Design review of a minibinder against a DUF7870 domain-containing protein

The target is a DUF7870 domain-containing protein from the Pentapetalae group of flowering plants, and the sequence here may be a single domain of it. The site spans helices, strands and loops, mixing aromatic patches with charged side chains.

Target sequence: MLGDSLEGYKRRVFIGVGLHDENKAAIEWFERNYPKKGTKFQIHSLQVAPEEPDVPQTDFSAWLSKHVREDEYVVMKAEANVVEEMMRKKTICLVDELFLQCNNEWWQTGKRKKSGRAYWECLALYGRLRDEGVAVHQWWD

Starting 65-residue binder: QKKSKAERRRIRLRAFLYFLKLSKKGNREKIIFLIFTYIYYIKSGLLDDSEKRKFEQIIFEFINQ

Backbone model:
Amino acid sequence: MLGDSLEGYKRRVFIGVGLHDENKAAIEWFERNYPKKGTKFQIHSLQVAPEEPDVPQTDFSAWLSKHVREDEYVVMKAEANVVEEMMRKKTICLVDELFLQCNNEWWQTGKRKKSGRAYWECLALYGRLRDEGVAVHQWWD
Amino acid sequence: QKKSKAERRRIRLRAFLYFLKLSKKGNREKIIFLIFTYIYYIKSGLLDDSEKRKFEQIIFEFINQ
């Protein structure tokens, strides 16, 4: 079982990166549905700044490097823009499992603005994440 | 204690297959995702024969629900 495999890690972490309501929903889904099998996860909610011209975004890569260690098991839920930044800054390798929200021209999830991303760009992102060794899952809602 | 790189990869792959099977929404986007992901793994040589069969069974069950 997946939960049994996780007992060997020093710490297990779930990180929701998104808008407040998105993080709340992701955390609730995680608590209900992730096969923890009695293991304990530390829960983090990192809020994305609104998409406004003058509002700086939190440096999620810096946060990840500071708060997460190589010997921990990391499950994250995040949208594509956040993940691409983590890939550019080479911190995505710290993530074991990623529930990726990749809004695109064919479908949207959440209440975000319509994405200019084509579906092929989502497929390419899944492939790049797999090349990094990340277990990437689709986030549908 | 550190897990080997190979064991960490195996755990991640087990998690991937688990959640791939649990995705129960039967829409066109899911079918497209499954097919492209399968092709990716076949072309990349990342799966052994047992893992390939598991992936194929997941696709089969999804198509027949």

Nothing here is measured: the structures are modelled, and each effect on binding is a computational judgment of the predicted interface.

In the starting model, the binder's first helix brings Arg8 and Arg12 to target Asp96 and sets Phe19 among target Trp29, Tyr34, Pro35, Phe99 and His137. After a short loop, its second helix runs from target Trp106, Trp107 and Trp140 toward Arg130 and Asp131. Each mutant is built on and compared with the current lead, initially this design.

1. With binder Phe19 to Ser, predicted binding is about the same, and the current lead stays. Serine gives up the ring's contacts in the target's aromatic cluster and only grazes His137. The binder shifts, and its Lys3 takes over Arg8's hydrogen bonds to the backbone of target Glu70 and Glu72. The contacts do not explain why losing the ring costs so little.

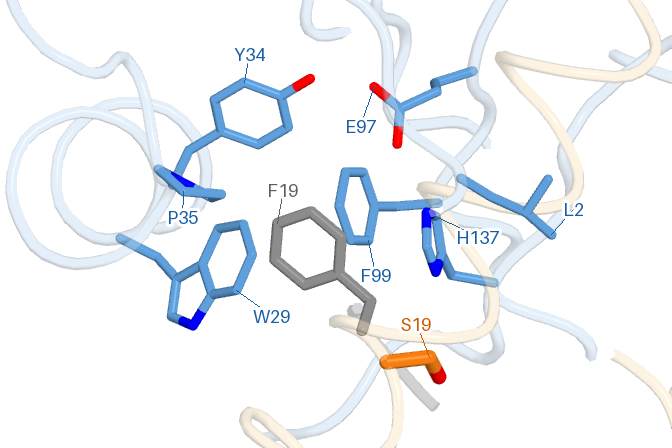
Phe19 to Ser, with the old side chain gray, the new one orange and target residues, including Trp29, Phe99 and His137, blue. These views use one predicted model apiece and draw its polar contacts as dashes; only those that persist from model to model count as bonds in the text.

2. The mutant carrying Lys3 to Asn and Lys30 to Gln is predicted to bind better and becomes the current lead. Near the binder's N-terminus, Asn3 still meets target Tyr9 but leaves Gly8. On the second helix, Gln30 trades lysine's contact with target Trp140 for a hydrogen bond to Gln138. That bond may help, though neither substitution is tested alone.

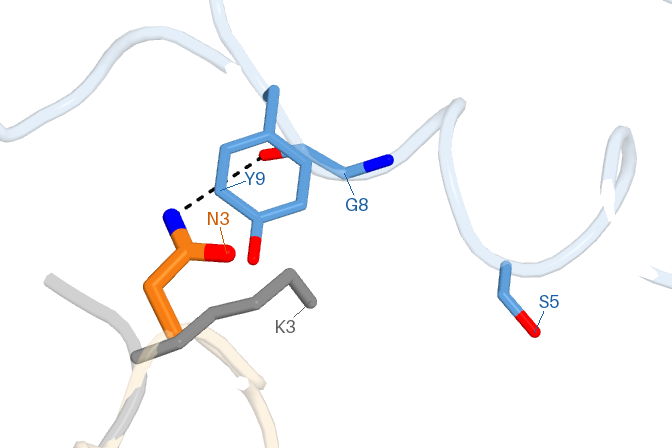
Lys3 to Asn, with target Ser5, Gly8 and Tyr9.

3. Combining Lys5 to Asn with Arg8 to Asp gives a mutant predicted to bind worse, so both are dropped. Binder position 5 has no steady contact either way. Arg8 had a salt bridge to target Asp96 and hydrogen bonds to the Glu70 and Glu72 backbone; in a shifted pose, aspartate instead lies near the like charge of target Asp4. The charge reversal is the likelier cause.

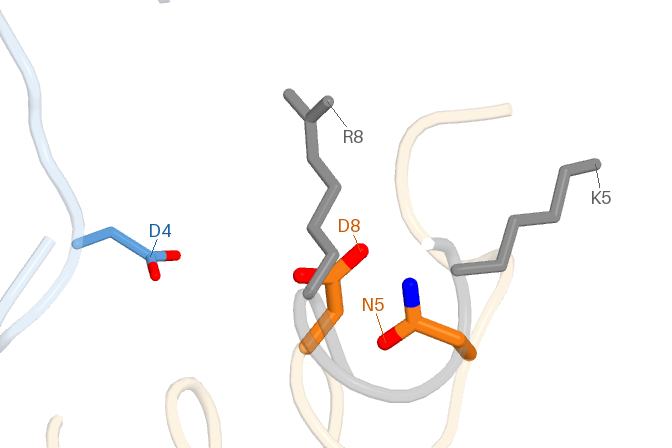
Arg8 to Asp and Lys5 to Asn, with target Asp4 and the old binder overlaid on the new pose.

4. After Phe16 to Tyr, the design is predicted to bind worse, and the current lead stands. This first-helix phenylalanine only brushes target Arg130 and the strand from Ala135 to His137. Tyrosine rests against His137, while binder Arg14 loses its hydrogen bond to target Ser5. The hydroxyl may add bulk or polarity that this spot accommodates poorly.

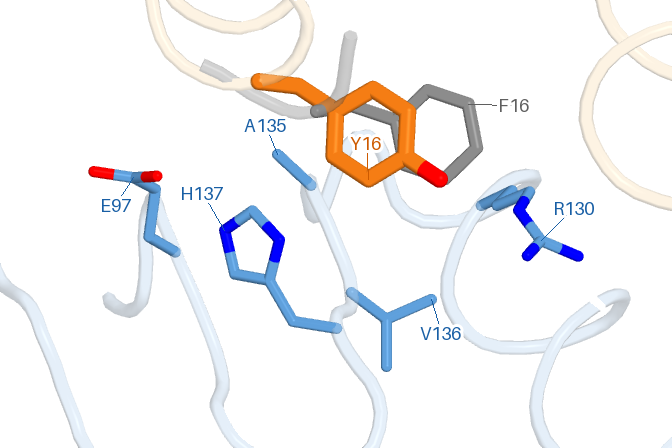
Phe16 to Tyr, with target Glu97, Arg130 and Ala135 through His137.

5. Arg28 to Pro is predicted to bind better and is carried forward. The arginine, in the binder's connecting loop, had no steady partner. Proline lies against target Trp107, and binder Asn27 and Glu29 also gain contact with that ring. Proline suits aromatic faces and restricts the backbone, so it plausibly adds packing while steadying the loop.

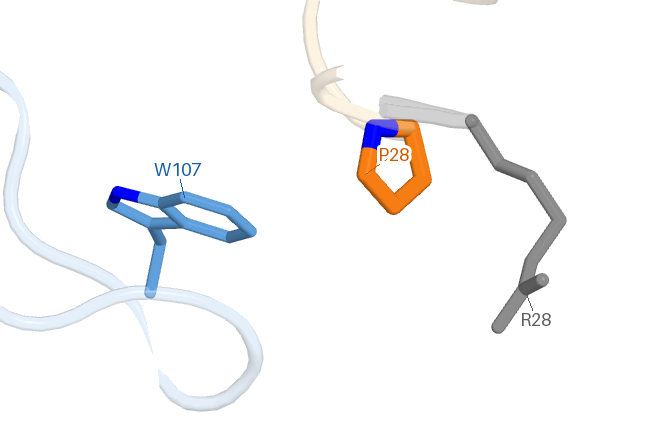
Arg28 to Pro, with target Trp107.

6. With Ile32 to Ala and Phe36 to Trp, the mutant is predicted to bind worse and is set aside. On the binder's second helix, alanine loses isoleucine's contacts with target Trp106 and Tyr119, while Trp36 merely retains target Leu123. Binder Pro28 also leaves target Trp107. Lost hydrophobic packing is a reasonable explanation, but either substitution could contribute.

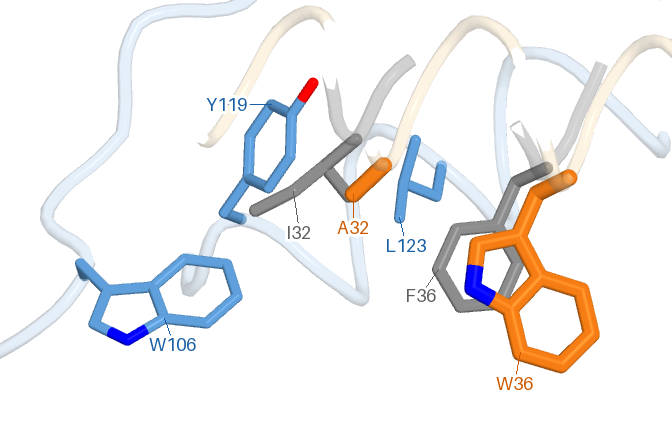
Ile32 to Ala and Phe36 to Trp, with target Trp106, Tyr119 and Leu123.

7. Pairing Asn27 to Trp with Phe33 to Lys yields a design predicted to bind far worse, and neither is kept. Binder positions 27 to 29 all lose target Trp107. Lys33 reaches target Tyr126 as phenylalanine did, but misses Gln138. The disengaged loop, the exchange of a ring for a charge, or both may be responsible.

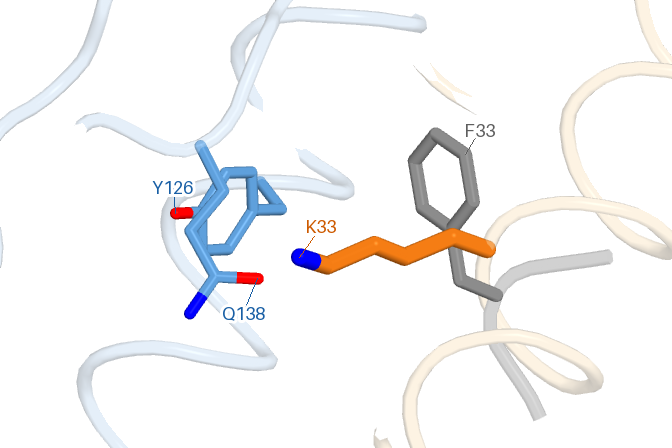
Phe33 to Lys, with target Tyr126 and Gln138 and the old binder overlaid on the new pose.

8. The mutant with Arg12 to Ala and Phe33 to Glu is predicted to bind far worse and is discarded. It cannot be placed reliably on the target, so only the old contacts offer clues. Binder Arg12 had paired with target Asp96 and bonded to the Gly133 backbone, while Phe33 lay against target Tyr126 and Gln138. Both helices probably lose an anchor.

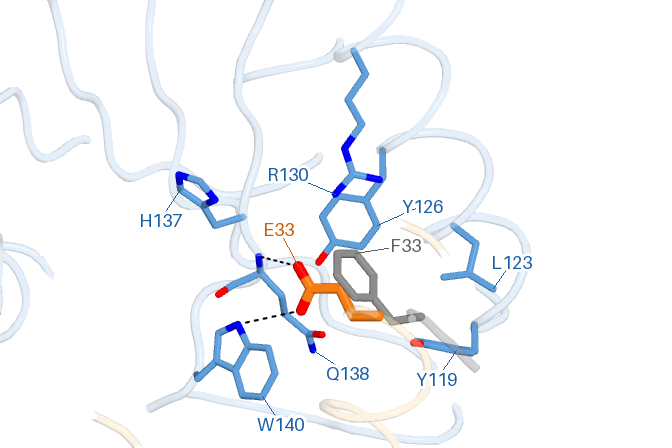
Phe33 to Glu, with target residues including Leu123, Tyr126 and Gln138.

9. Phe16 to Arg together with Lys24 to Arg is predicted to bind far worse, leaving the current lead in place. No dependable pose emerges. Previously, binder Phe16 skimmed the target strand around Val136, and Lys24, in the loop, skimmed target Trp140. Since position 24 keeps its charge, the new charge at 16 is the stronger suspect.

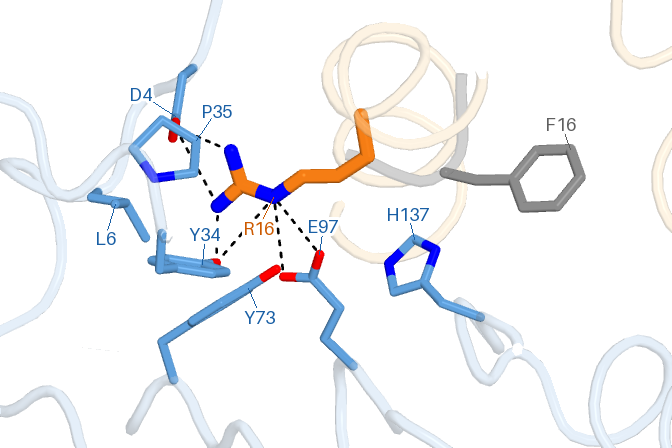
Phe16 to Arg, with target residues including Tyr34, Glu97 and His137.

10. Given Phe16 to Trp and Glu29 to Arg, the design is predicted to bind far worse and is not retained. Binder Trp16 makes only glancing contacts despite its size. Arg29 keeps target Trp107 and gains Trp140 but loses Tyr119, and binder Asn27 and Pro28 come away from Trp107. Either substitution might unsettle the fit.

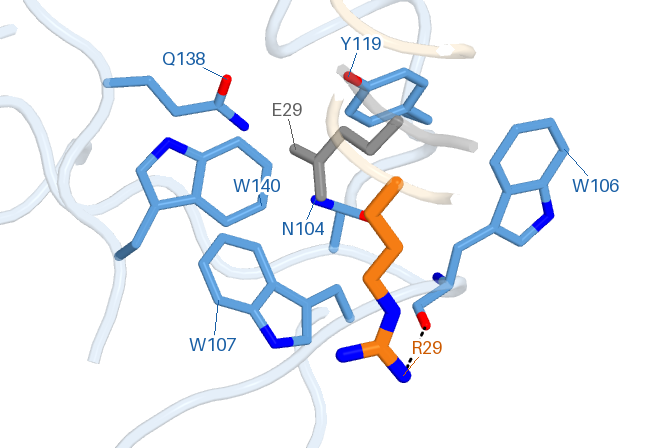
Glu29 to Arg, with target residues including Trp107, Tyr119 and Trp140.

11. Glu29 to Asn with Gln30 to Arg is predicted to bind worse, so the current lead holds. Binder Asn29 retains contact with target Trp107 and the backbone hydrogen bond to Tyr119, but no longer nestles against that tyrosine. Arg30 forfeits the hydrogen bond to target Gln138 and finds no steady replacement. Both losses could weaken the start of the second helix.

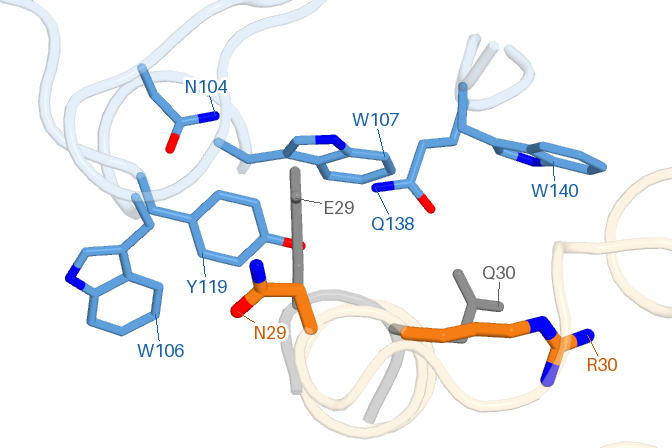
Glu29 to Asn and Gln30 to Arg, with target residues including Trp107, Tyr119 and Gln138.

12. A mutant combining Arg12 to Lys and Tyr18 to Trp is predicted to bind far worse and is dropped. Binder Lys12 preserves the links to target Asp96 and Gly133, whereas Trp18 leaves target Pro35 and only grazes Leu2. Binder Gln30 and Tyr41 also lose target Gln138 and Arg130, respectively. The local contacts point toward position 18, without clearing the lysine.

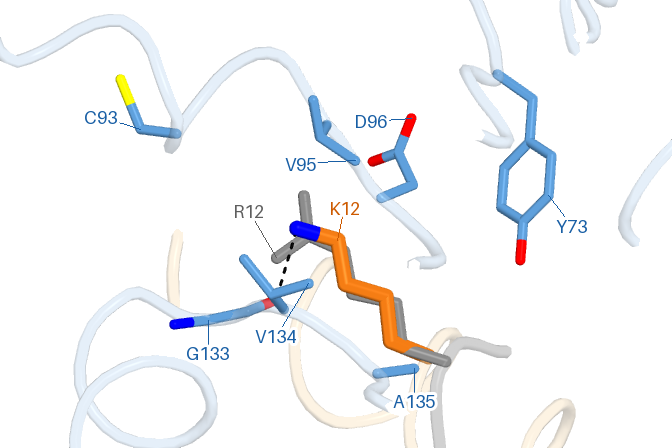
Arg12 to Lys, with target residues including Asp96, Gly133 and Ala135.

13. With Arg8 to Tyr and Phe19 to His, the design is predicted to bind far worse, and neither is carried on. Binder Tyr8 keeps none of arginine's contacts. His19 gains a hydrogen bond to target Glu97 but loses Trp29, Phe99 and His137. Since serine is tolerated at 19, losing Arg8 seems the likelier cause, although histidine may carry its own cost.

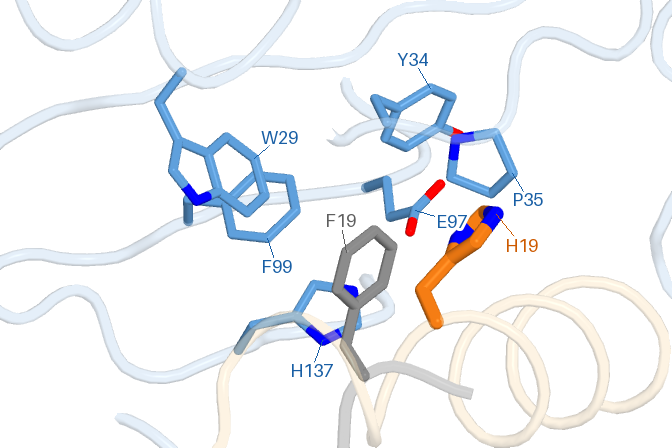
Phe19 to His, with target residues including Tyr34, Pro35 and Glu97.

14. Glu29 to Trp plus Phe36 to Lys is predicted to bind better and becomes the current lead. Binder Trp29 keeps glutamate's contacts with target Trp107 and Tyr119 and adds Trp106, while Lys36 still meets target Leu123, presumably through its aliphatic stem. A large ring plausibly suits this aromatic patch, even though binder Pro28 and Ile32 lose contacts there. Neither substitution's share is isolated.

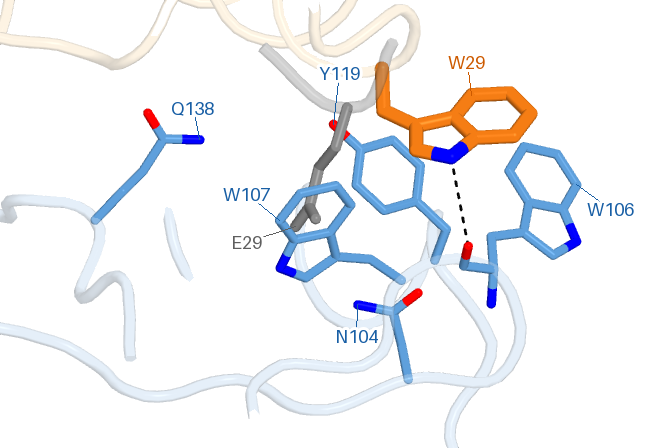
Glu29 to Trp, with target residues including Trp106, Trp107 and Tyr119.

15. The mutant with Phe16 to Leu and Asn27 to Tyr is predicted to bind better, and both are kept. Binder Leu16 settles against target His137, which phenylalanine only brushed. Position 27 moves from target Trp107 to Trp140, and binder Pro28 regains Trp107, although binder Trp29 loses its backbone hydrogen bond to target Tyr119. A closer fit at 16, aromatic contact at 27, or both may account for the gain.

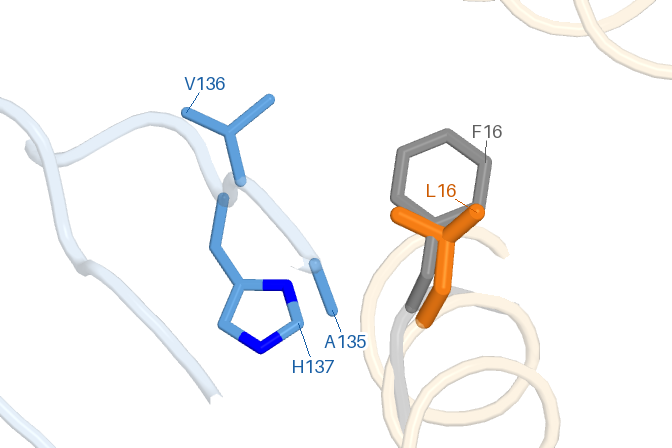
Phe16 to Leu, with target Ala135, Val136 and His137.

16. Lys25 to Arg leaves predicted binding essentially unchanged and is not adopted. Neither side chain has a steady target contact from this position in the binder's loop, which fits a neutral swap. Binder Trp29 recovers its backbone hydrogen bond to target Tyr119, without evident benefit.

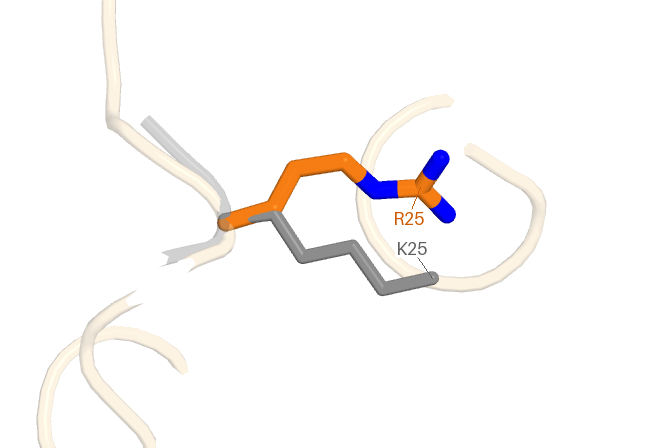
Lys25 to Arg, with no target residue near enough to draw.

The best design overall is mutant 15, predicted to bind far better than the start, with a confidently modelled interface. It carries Lys3 to Asn, Phe16 to Leu, Asn27 to Tyr, Arg28 to Pro, Glu29 to Trp, Lys30 to Gln and Phe36 to Lys.

Final sequence: QKNSKAERRRIRLRALLYFLKLSKKGYPWQIIFLIKTYIYYIKSGLLDDSEKRKFEQIIFEFINQ

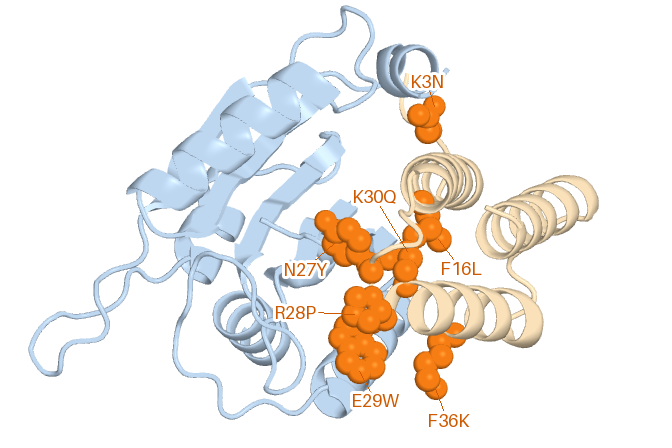
The final complex, with the target pale blue, the binder pale orange and side chains that differ from the start as orange spheres.

On the binder's first helix, the predictions favor arginines at 8 and 12 facing target Asp96 and nearby backbone, a moderately sized nonpolar residue at 16 against target His137, and Tyr18 on target Pro35. Binder Phe19 occupies an aromatic cluster, though serine is tolerated there in the starting design.

In the loop and second helix, they favor rings against the target's tryptophans: binder Tyr27 on Trp140, Pro28 on Trp107 and Trp29 on Trp106. Only the proline's benefit is isolated. The preferred design also has Gln30 bonding to target Gln138, hydrophobic Ile32 and Phe33 against target Leu123 and Tyr126, and room for lysine at 36. Binder Thr37, Tyr40 and Tyr41 engage target Arg130, and Ile11, Arg14 and Ala15 meet the target's N-terminal region, but these positions remain untested.

The predictions argue against replacing either anchoring arginine, putting something larger or more polar than phenylalanine at 16, enlarging Tyr18, shrinking Ile32 or charging position 33. Most of these cautions come from paired substitutions, so the cost of each alone is uncertain.